The target is an excisionase from Providencia.

Target sequence: MTLDNAYMTTKDVCEHLRISSRTLDRRRKRAVLPFPEPDCSYQGSENRWFKYKVLEWQTKDSELSKASRK

Starting nanobody, numbered sequentially along the chain: QVQLQESGGGLVQAGGSLRLSCAASGSISSFNAMGWYRQAPGKQRELLASIFSDGGTVYADSVKDRFTISRDNAKNTVYLQINSLKPEDTAVYYCNSFVVYTAPSYSDYWGQGTQVTVSS

A model of the two together, with the target as the first chain:
Amino acid sequence: MTLDNAYMTTKDVCEHLRISSRTLDRRRKRAVLPFPEPDCSYQGSENRWFKYKVLEWQTKDSELSKASRK
Amino acid sequence: QVQLQESGGGLVQAGGSLRLSCAASGSISSFNAMGWYRQAPGKQRELLASIFSDGGTVYADSVKDRFTISRDNAKNTVYLQINSLKPEDTAVYYCNSFVVYTAPSYSDYWGQGTQVTVSS
């Protein structure tokens, strides 16, 4: 069994990033480097993201934050 | 403005391999990340792999055991080795660069793409 399509729910993302769901929503709506759009988001169903996309965004966000502190 | 040029695509039989290259123009050792994406007809473009300035990498789970991203900073080129190819890997493959010139701003640059076609 492969893990090729491992998903993270909103709860999983918030736990991984150690942020609230309100903060995640702000990240999704942010003009600069918004959090990625969900990979599965039917009406009435919970949003889900592929884990590798969350990790990739997290690393890019870290690069941007480092540049901002200078 | 950064220009990216992909090469190395083509027609290959299932089980085969290709090495894709992405040559960047200009002064580019300062890129914060570079990545490979693909888009098959009728599907959304999907991230396959990224390589970051510190050498770290991220791979889509669907390809992590078959694809390898690498870079040569002296040549300003990023590579994607794609092994054990399957018909479902057929797509246009795109190179991308992520560059932070002045925070909080960043730029994304995209190549024109290279076609990979895998026959059964």

Every structure and outcome here is a computational prediction, and none was measured in an experiment.

Round 1 made Phe98→Tyr + Tyr106→Met in the starting design, which served as the first reference, and the pair was predicted to be severely damaging. Both residues sat in the binder's CDR3 loop, where Phe98 had rested against target Leu33 and Lys60, and Tyr106 against target Val32 and Leu33. The variant could not be placed reliably on the target, and this round alone could not divide the blame.

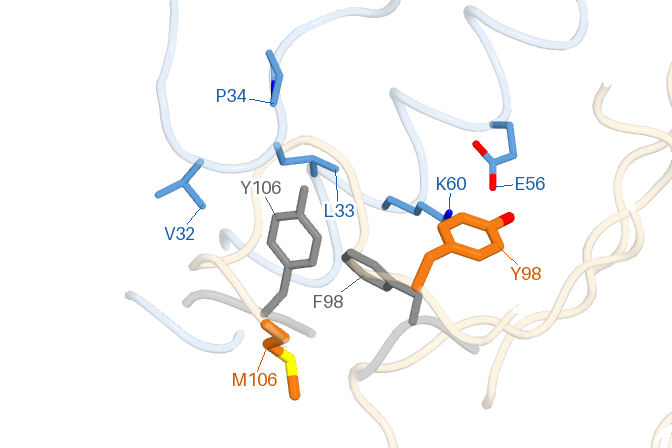
Phe98→Tyr + Tyr106→Met overlaid on the reference pose, with old side chains in gray, new ones in orange, and target Val32, Leu33, Pro34, Glu56 and Lys60 in blue. Here and below, any dashes link polar atoms that lie close in one sampled model; the description keeps to bonds found in a majority of the models.

Round 2 tried Tyr59→Phe + Phe98→Tyr, which left the nanobody less likely to bind, by the model. One change removed a hydroxyl from a CDR2 residue that had only grazed target Tyr52, while the other added one to the ring beside target Leu33 and Lys60. No dependable pose emerged to show what either new side chain did.

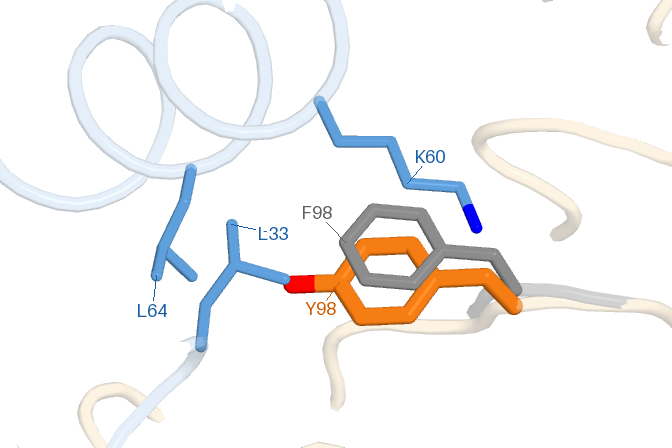
Phe98→Tyr overlaid on the reference pose, beside target Leu33, Lys60 and Leu64.

In round 3, Tyr106→Met on its own was predicted to be damaging. Methionine is hydrophobic, but its thin, flexible chain may be a poor substitute for the broad ring that had covered target Val32 and Leu33. That remains an inference, because the variant's position on the target was uncertain.

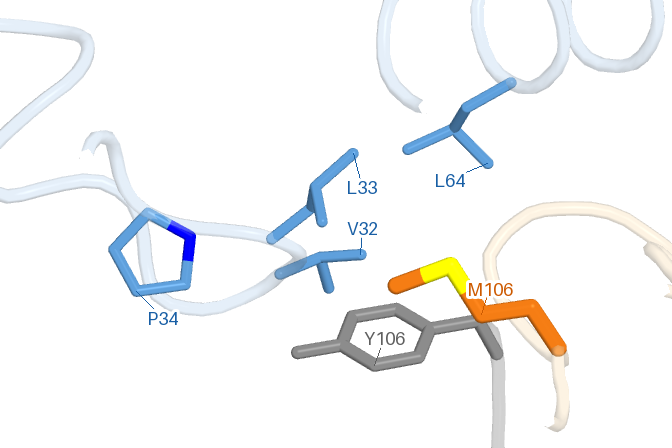
Tyr106→Met near target Val32, Leu33, Pro34 and Leu64.

Round 4 moved to CDR2 with Val58→Ser, and the modelled likelihood of binding fell. The valine had leaned on target Glu56, and the serine variant gave no trustworthy pose. Even a charged residue like glutamate has a hydrocarbon stem, and the smaller, polar serine may have offered it too little nonpolar surface.

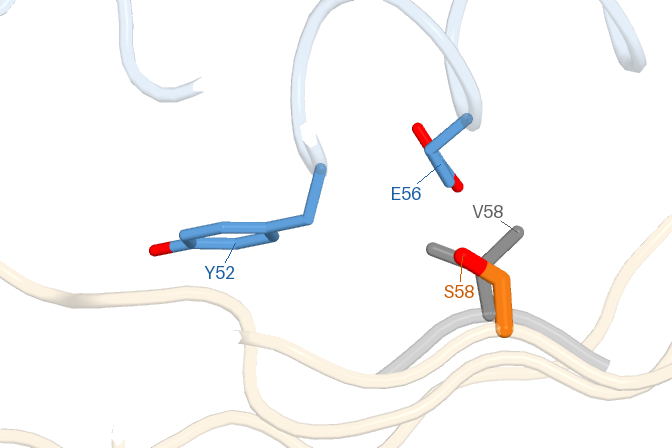
Val58→Ser overlaid on the reference pose, with target Tyr52 and Glu56.

Tyr106→Arg, in round 5, made the design far less likely to bind, by the model. No clear arrangement of the complex was found. The tyrosine's partners, target Val32 and Leu33, are both nonpolar, so a positive charge was plausibly a worse match for them than methionine had been.

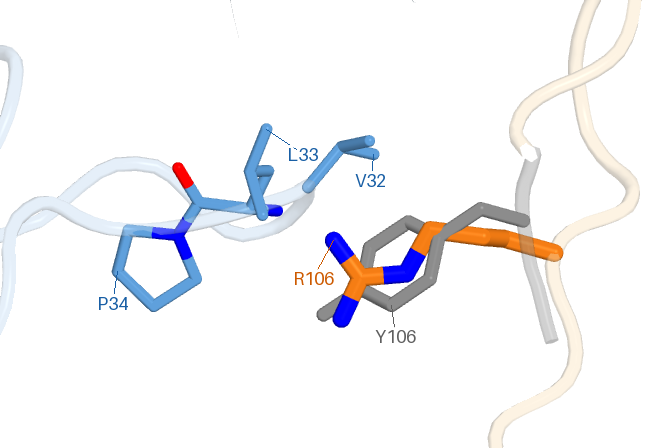
Tyr106→Arg overlaid on the reference pose, with target Val32, Leu33 and Pro34.

Round 6 tested Phe98→Tyr alone, and it was predicted to be highly damaging. The only addition was a hydroxyl, which may have lacked room or a hydrogen-bond partner where the ring met target Leu33 and Lys60, although there was no reliable pose to check. The same change had cost less alongside Tyr59→Phe, for reasons the contacts did not reveal.

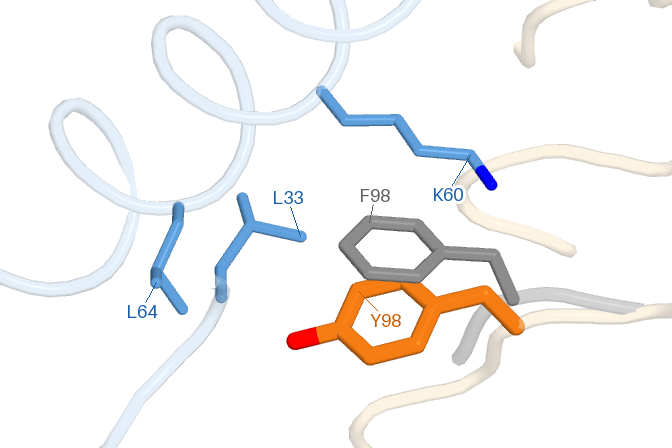
Phe98→Tyr laid onto the reference pose among target Leu33, Lys60 and Leu64.

Round 7 combined Ser50→His + Val100→Lys, and predicted binding dropped sharply. In the reference, Ser50 of CDR2 had hydrogen-bonded to target Glu56, and Val100 of CDR3 had nestled against Leu64 and Ala67 on a target helix. Disturbing that bond or bringing a charge to the nonpolar patch could each have hurt, but the variant could not be positioned with confidence. The starting design remained the reference.

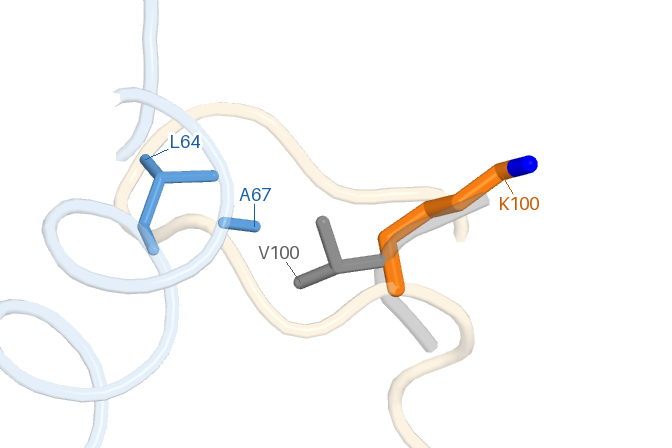
Val100→Lys overlaid on the reference pose, next to target Leu64 and Ala67.

In round 8, Ser50→Arg was predicted to be advantageous. Where serine had touched and hydrogen-bonded to target Glu56, arginine lay against both Glu56 and Thr59 and made its hydrogen bond to Thr59. The whole binder shifted, bringing its Phe31 onto target Lys66 and Ala67, and its Asn32 backbone into a hydrogen bond with target Glu63. Arginine's reach probably supported this new seating, which engaged CDR1. The variant became the reference.

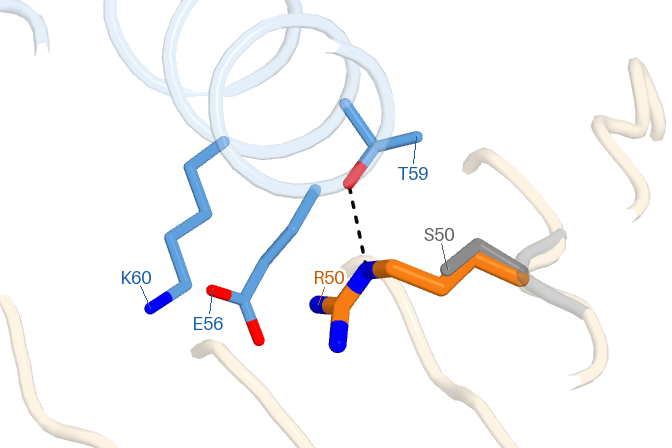
Ser50→Arg with target Glu56, Thr59 and Lys60, the earlier binder laid onto the variant's pose.

Round 9 repeated Tyr106→Arg on this new background, where it was again predicted to be very damaging. In the shifted pose, the tyrosine had lain against target Leu33 and hydrogen-bonded to its backbone. The arginine variant had no convincing placement, suggesting that a flexible, charged side chain suited this spot in neither arrangement.

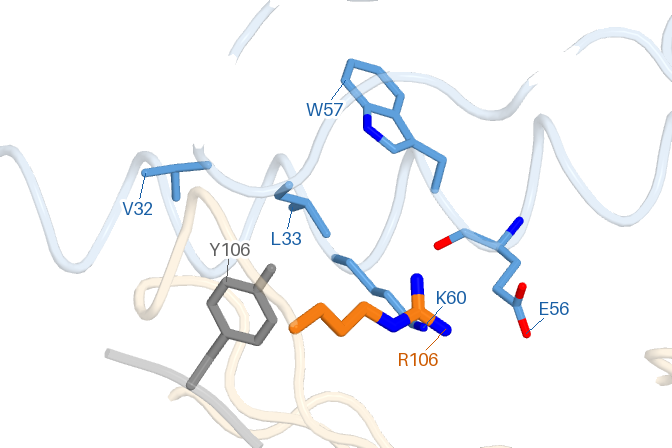
Tyr106→Arg overlaid on the reference pose, with target Val32, Leu33, Glu56, Trp57 and Lys60.

With Ser53→Ala + Tyr59→Val, round 10 produced a design much less likely to bind, by the model. Binder Ser53, in CDR2, had made hydrogen bonds to target Glu63 and Lys66, whereas Tyr59 had merely brushed target Leu55. Neither replacement kept a steady contact. The binder also lost the links from its Phe31 to target Lys66 and its Asn32 to target Glu63, though its Arg45 gained a salt bridge to target Glu56. The missing serine hydroxyl is the more obvious suspect, but the two changes were not tested separately.

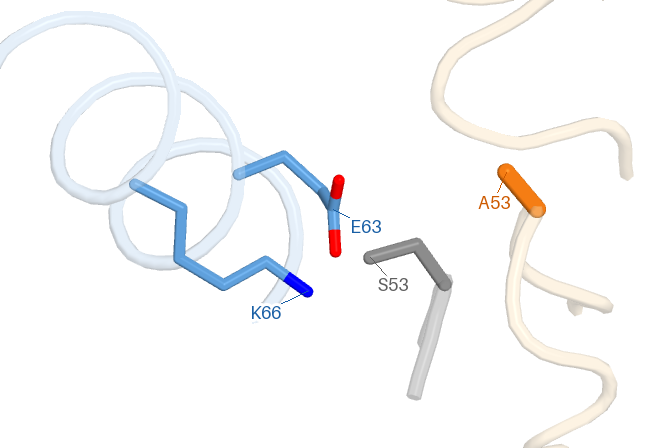
Ser53→Ala beside target Glu63 and Lys66.

Round 11 introduced Phe52→Leu in CDR2, and the model rated binding more likely. Phenylalanine had touched target Thr59 and Ser62, while leucine kept only Thr59. Framework residues Gln44 and Glu46 of the binder picked up contacts with target Tyr52, and its Asn32 lost the bond to target Glu63. A smaller hydrophobic side chain may have let the nanobody settle more comfortably against the helix. The change joined Arg50 in the reference.

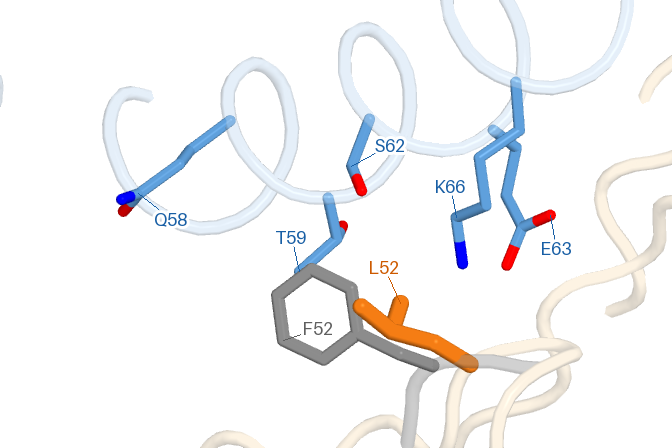
Phe52→Leu with target Gln58, Thr59, Ser62, Glu63 and Lys66.

Ala33→Val + Gly56→Thr followed in round 12 and was predicted to be advantageous. In CDR1, Ala33 had reached only target Glu63, but valine spanned both Thr59 and Glu63. Position 56, in CDR2, had no lasting contact before or after. The binder's Asn32 regained its bond to target Glu63 and its Asp61 backbone bonded to target Asp4, while its Gln44 and Glu46 let go of target Tyr52. Fuller packing by valine is a plausible explanation, though threonine could have helped by restricting the loop. Both changes were carried into the reference.

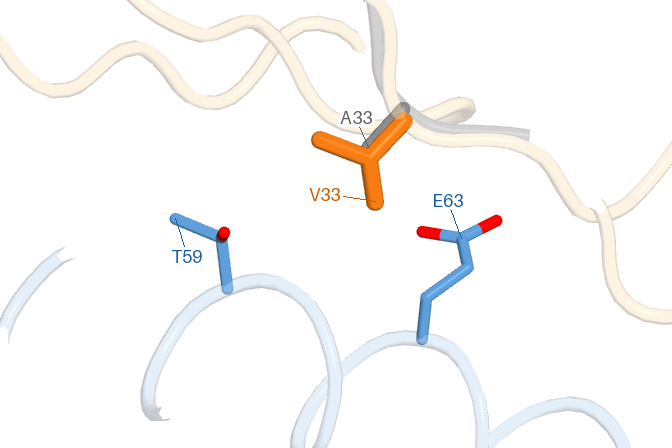
Ala33→Val next to target Thr59 and Glu63.

Round 13 lengthened a CDR2 side chain with Asp54→Glu, a change predicted to be strongly damaging. Both acids formed a salt bridge with target Lys66, but glutamate also came close to the negatively charged target Glu63. Farther away, the backbone bonds from binder Asp61 and Ser62 to target Asp4 disappeared. One extra methylene seems to have been enough to carry the charge toward a repulsive neighbor.

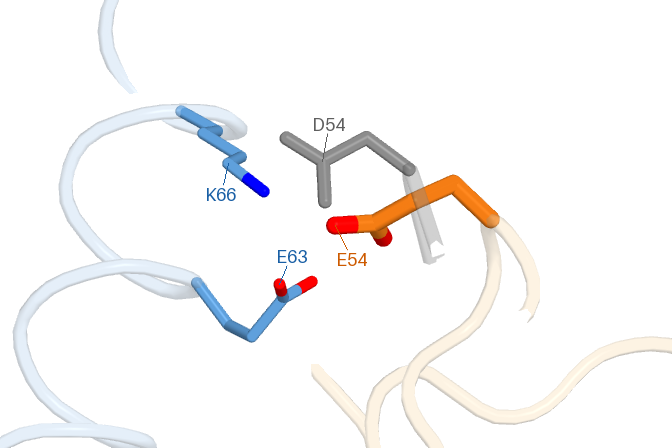
Asp54→Glu with target Glu63 and Lys66.

After Phe98→Ile in round 14, the nanobody was less likely to bind, by the model. Isoleucine still touched target Lys60, and some contacts appeared outside CDR3. Within that loop, however, Val100 lost touch with target Glu63, and Tyr106 lost its hydrogen bond to target Leu33. Taken with the tyrosine result, this suggests that a flat, wholly nonpolar ring helped seat the loop.

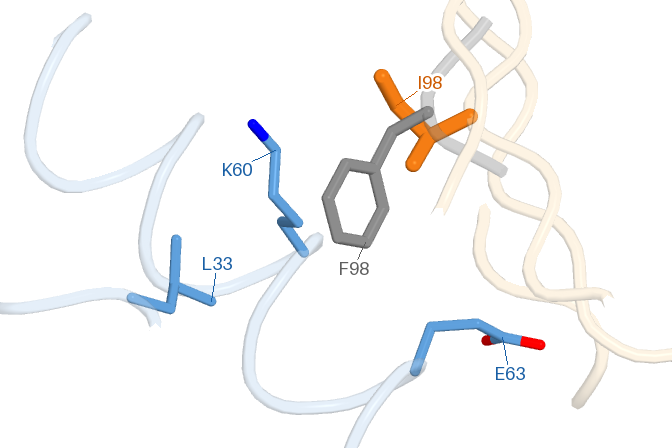
Phe98→Ile among target Leu33, Lys60 and Glu63.

Round 15 made Ala103→Tyr + Pro104→Ile in CDR3, which was predicted to be tolerated, with no clear gain or loss. Alanine had touched target Ala67 and Ser68, and tyrosine kept only Ser68. Isoleucine met target Val32 just as proline had. This stretch of the loop apparently had room for larger side chains without profiting from them, and the reference stayed as it was.

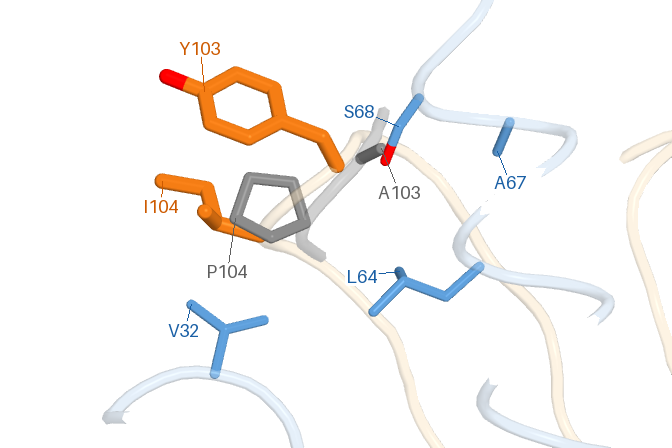
Ala103→Tyr + Pro104→Ile with target Val32, Leu64, Ala67 and Ser68.

In round 16, Tyr106→Phe left predicted binding essentially unchanged. Phenylalanine gave up the hydrogen bond to the backbone of target Leu33, but stayed against that residue and also reached target Leu64. Given how methionine and arginine had fared, the aromatic ring probably mattered more than its hydroxyl. The reference kept its tyrosine.

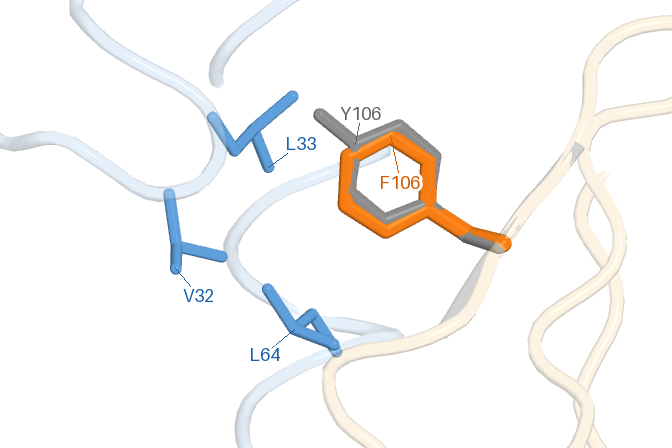
Tyr106→Phe beside target Val32, Leu33 and Leu64.

Round 17 tried Val100→Pro, and the model judged it damaging. Proline touched the same target residues as valine: Glu63, Leu64 and Ala67. Elsewhere the framework gained some packing, but binder Phe31 came away from target Lys66, Ala67 and Lys70. Proline's constrained backbone may have altered CDR3 enough to disturb the neighboring CDR1.

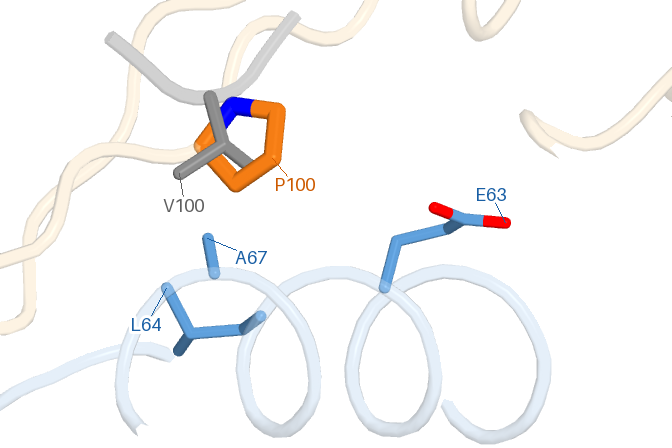
Val100→Pro with target Glu63, Leu64 and Ala67.

Ala103→Leu, in round 18, was predicted to be tolerated but brought no advantage. Leucine retained alanine's contacts with target Ala67 and Ser68 and added Leu64, while binder Asp61 and Ser62 lost their backbone bonds to target Asp4. The gains and losses may have cancelled out, and the change was not kept.

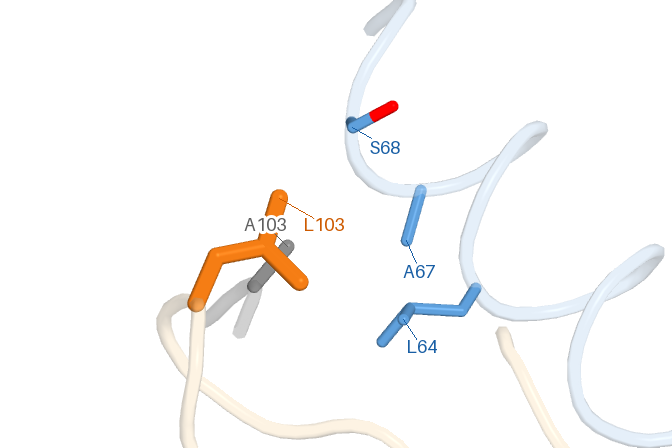
Ala103→Leu near target Leu64, Ala67 and Ser68.

The best design overall was the reference from round 12, carrying Ala33→Val + Ser50→Arg + Phe52→Leu + Gly56→Thr. By the model, it was far more likely to bind than the starting nanobody, although confidence in its predicted interface was only moderate.

Final sequence: QVQLQESGGGLVQAGGSLRLSCAASGSISSFNVMGWYRQAPGKQRELLARILSDGTTVYADSVKDRFTISRDNAKNTVYLQINSLKPEDTAVYYCNSFVVYTAPSYSDYWGQGTQVTVSS

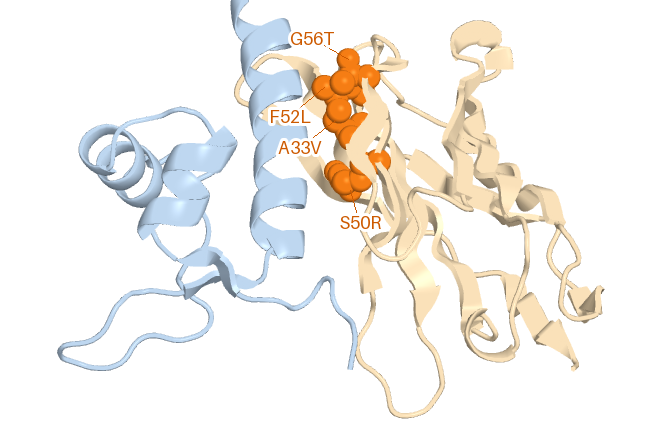
The whole final complex, with the target in pale blue, the binder in pale orange, and side chains that differ from the start as orange spheres.

Against this target, the predictions favor a binder that lies along the helical surface from Lys51 to Ser68 and also covers the loop at Val32 and Leu33. Around target Thr59, they favor a long, hydrogen-bonding arginine at binder position 50 and leucine over phenylalanine at 52. Valine at 33 fits here too, though its benefit was seen only together with Thr56, and valine is preferred to serine at 58. The charged target pair Glu63 and Lys66 is met by the binder's Asn32 backbone, the hydrogen bonds of Ser53 and the short acid Asp54, with Phe31 packing farther along the helix. In the framework, binder Tyr37 and Leu47 meet target Glu56 and Tyr52, respectively.

In CDR3, the predictions favor phenylalanine at 98 against target Lys60, valine at 100 against target Leu64 and Ala67, and either tyrosine or phenylalanine at 106 against target Leu33. Binder positions 103 and 104 appear to accept larger side chains without gaining from them. The changes to avoid, by the model, are tyrosine or isoleucine at 98, proline at 100, methionine and especially arginine at 106, and a longer acid at 54 that approaches target Glu63.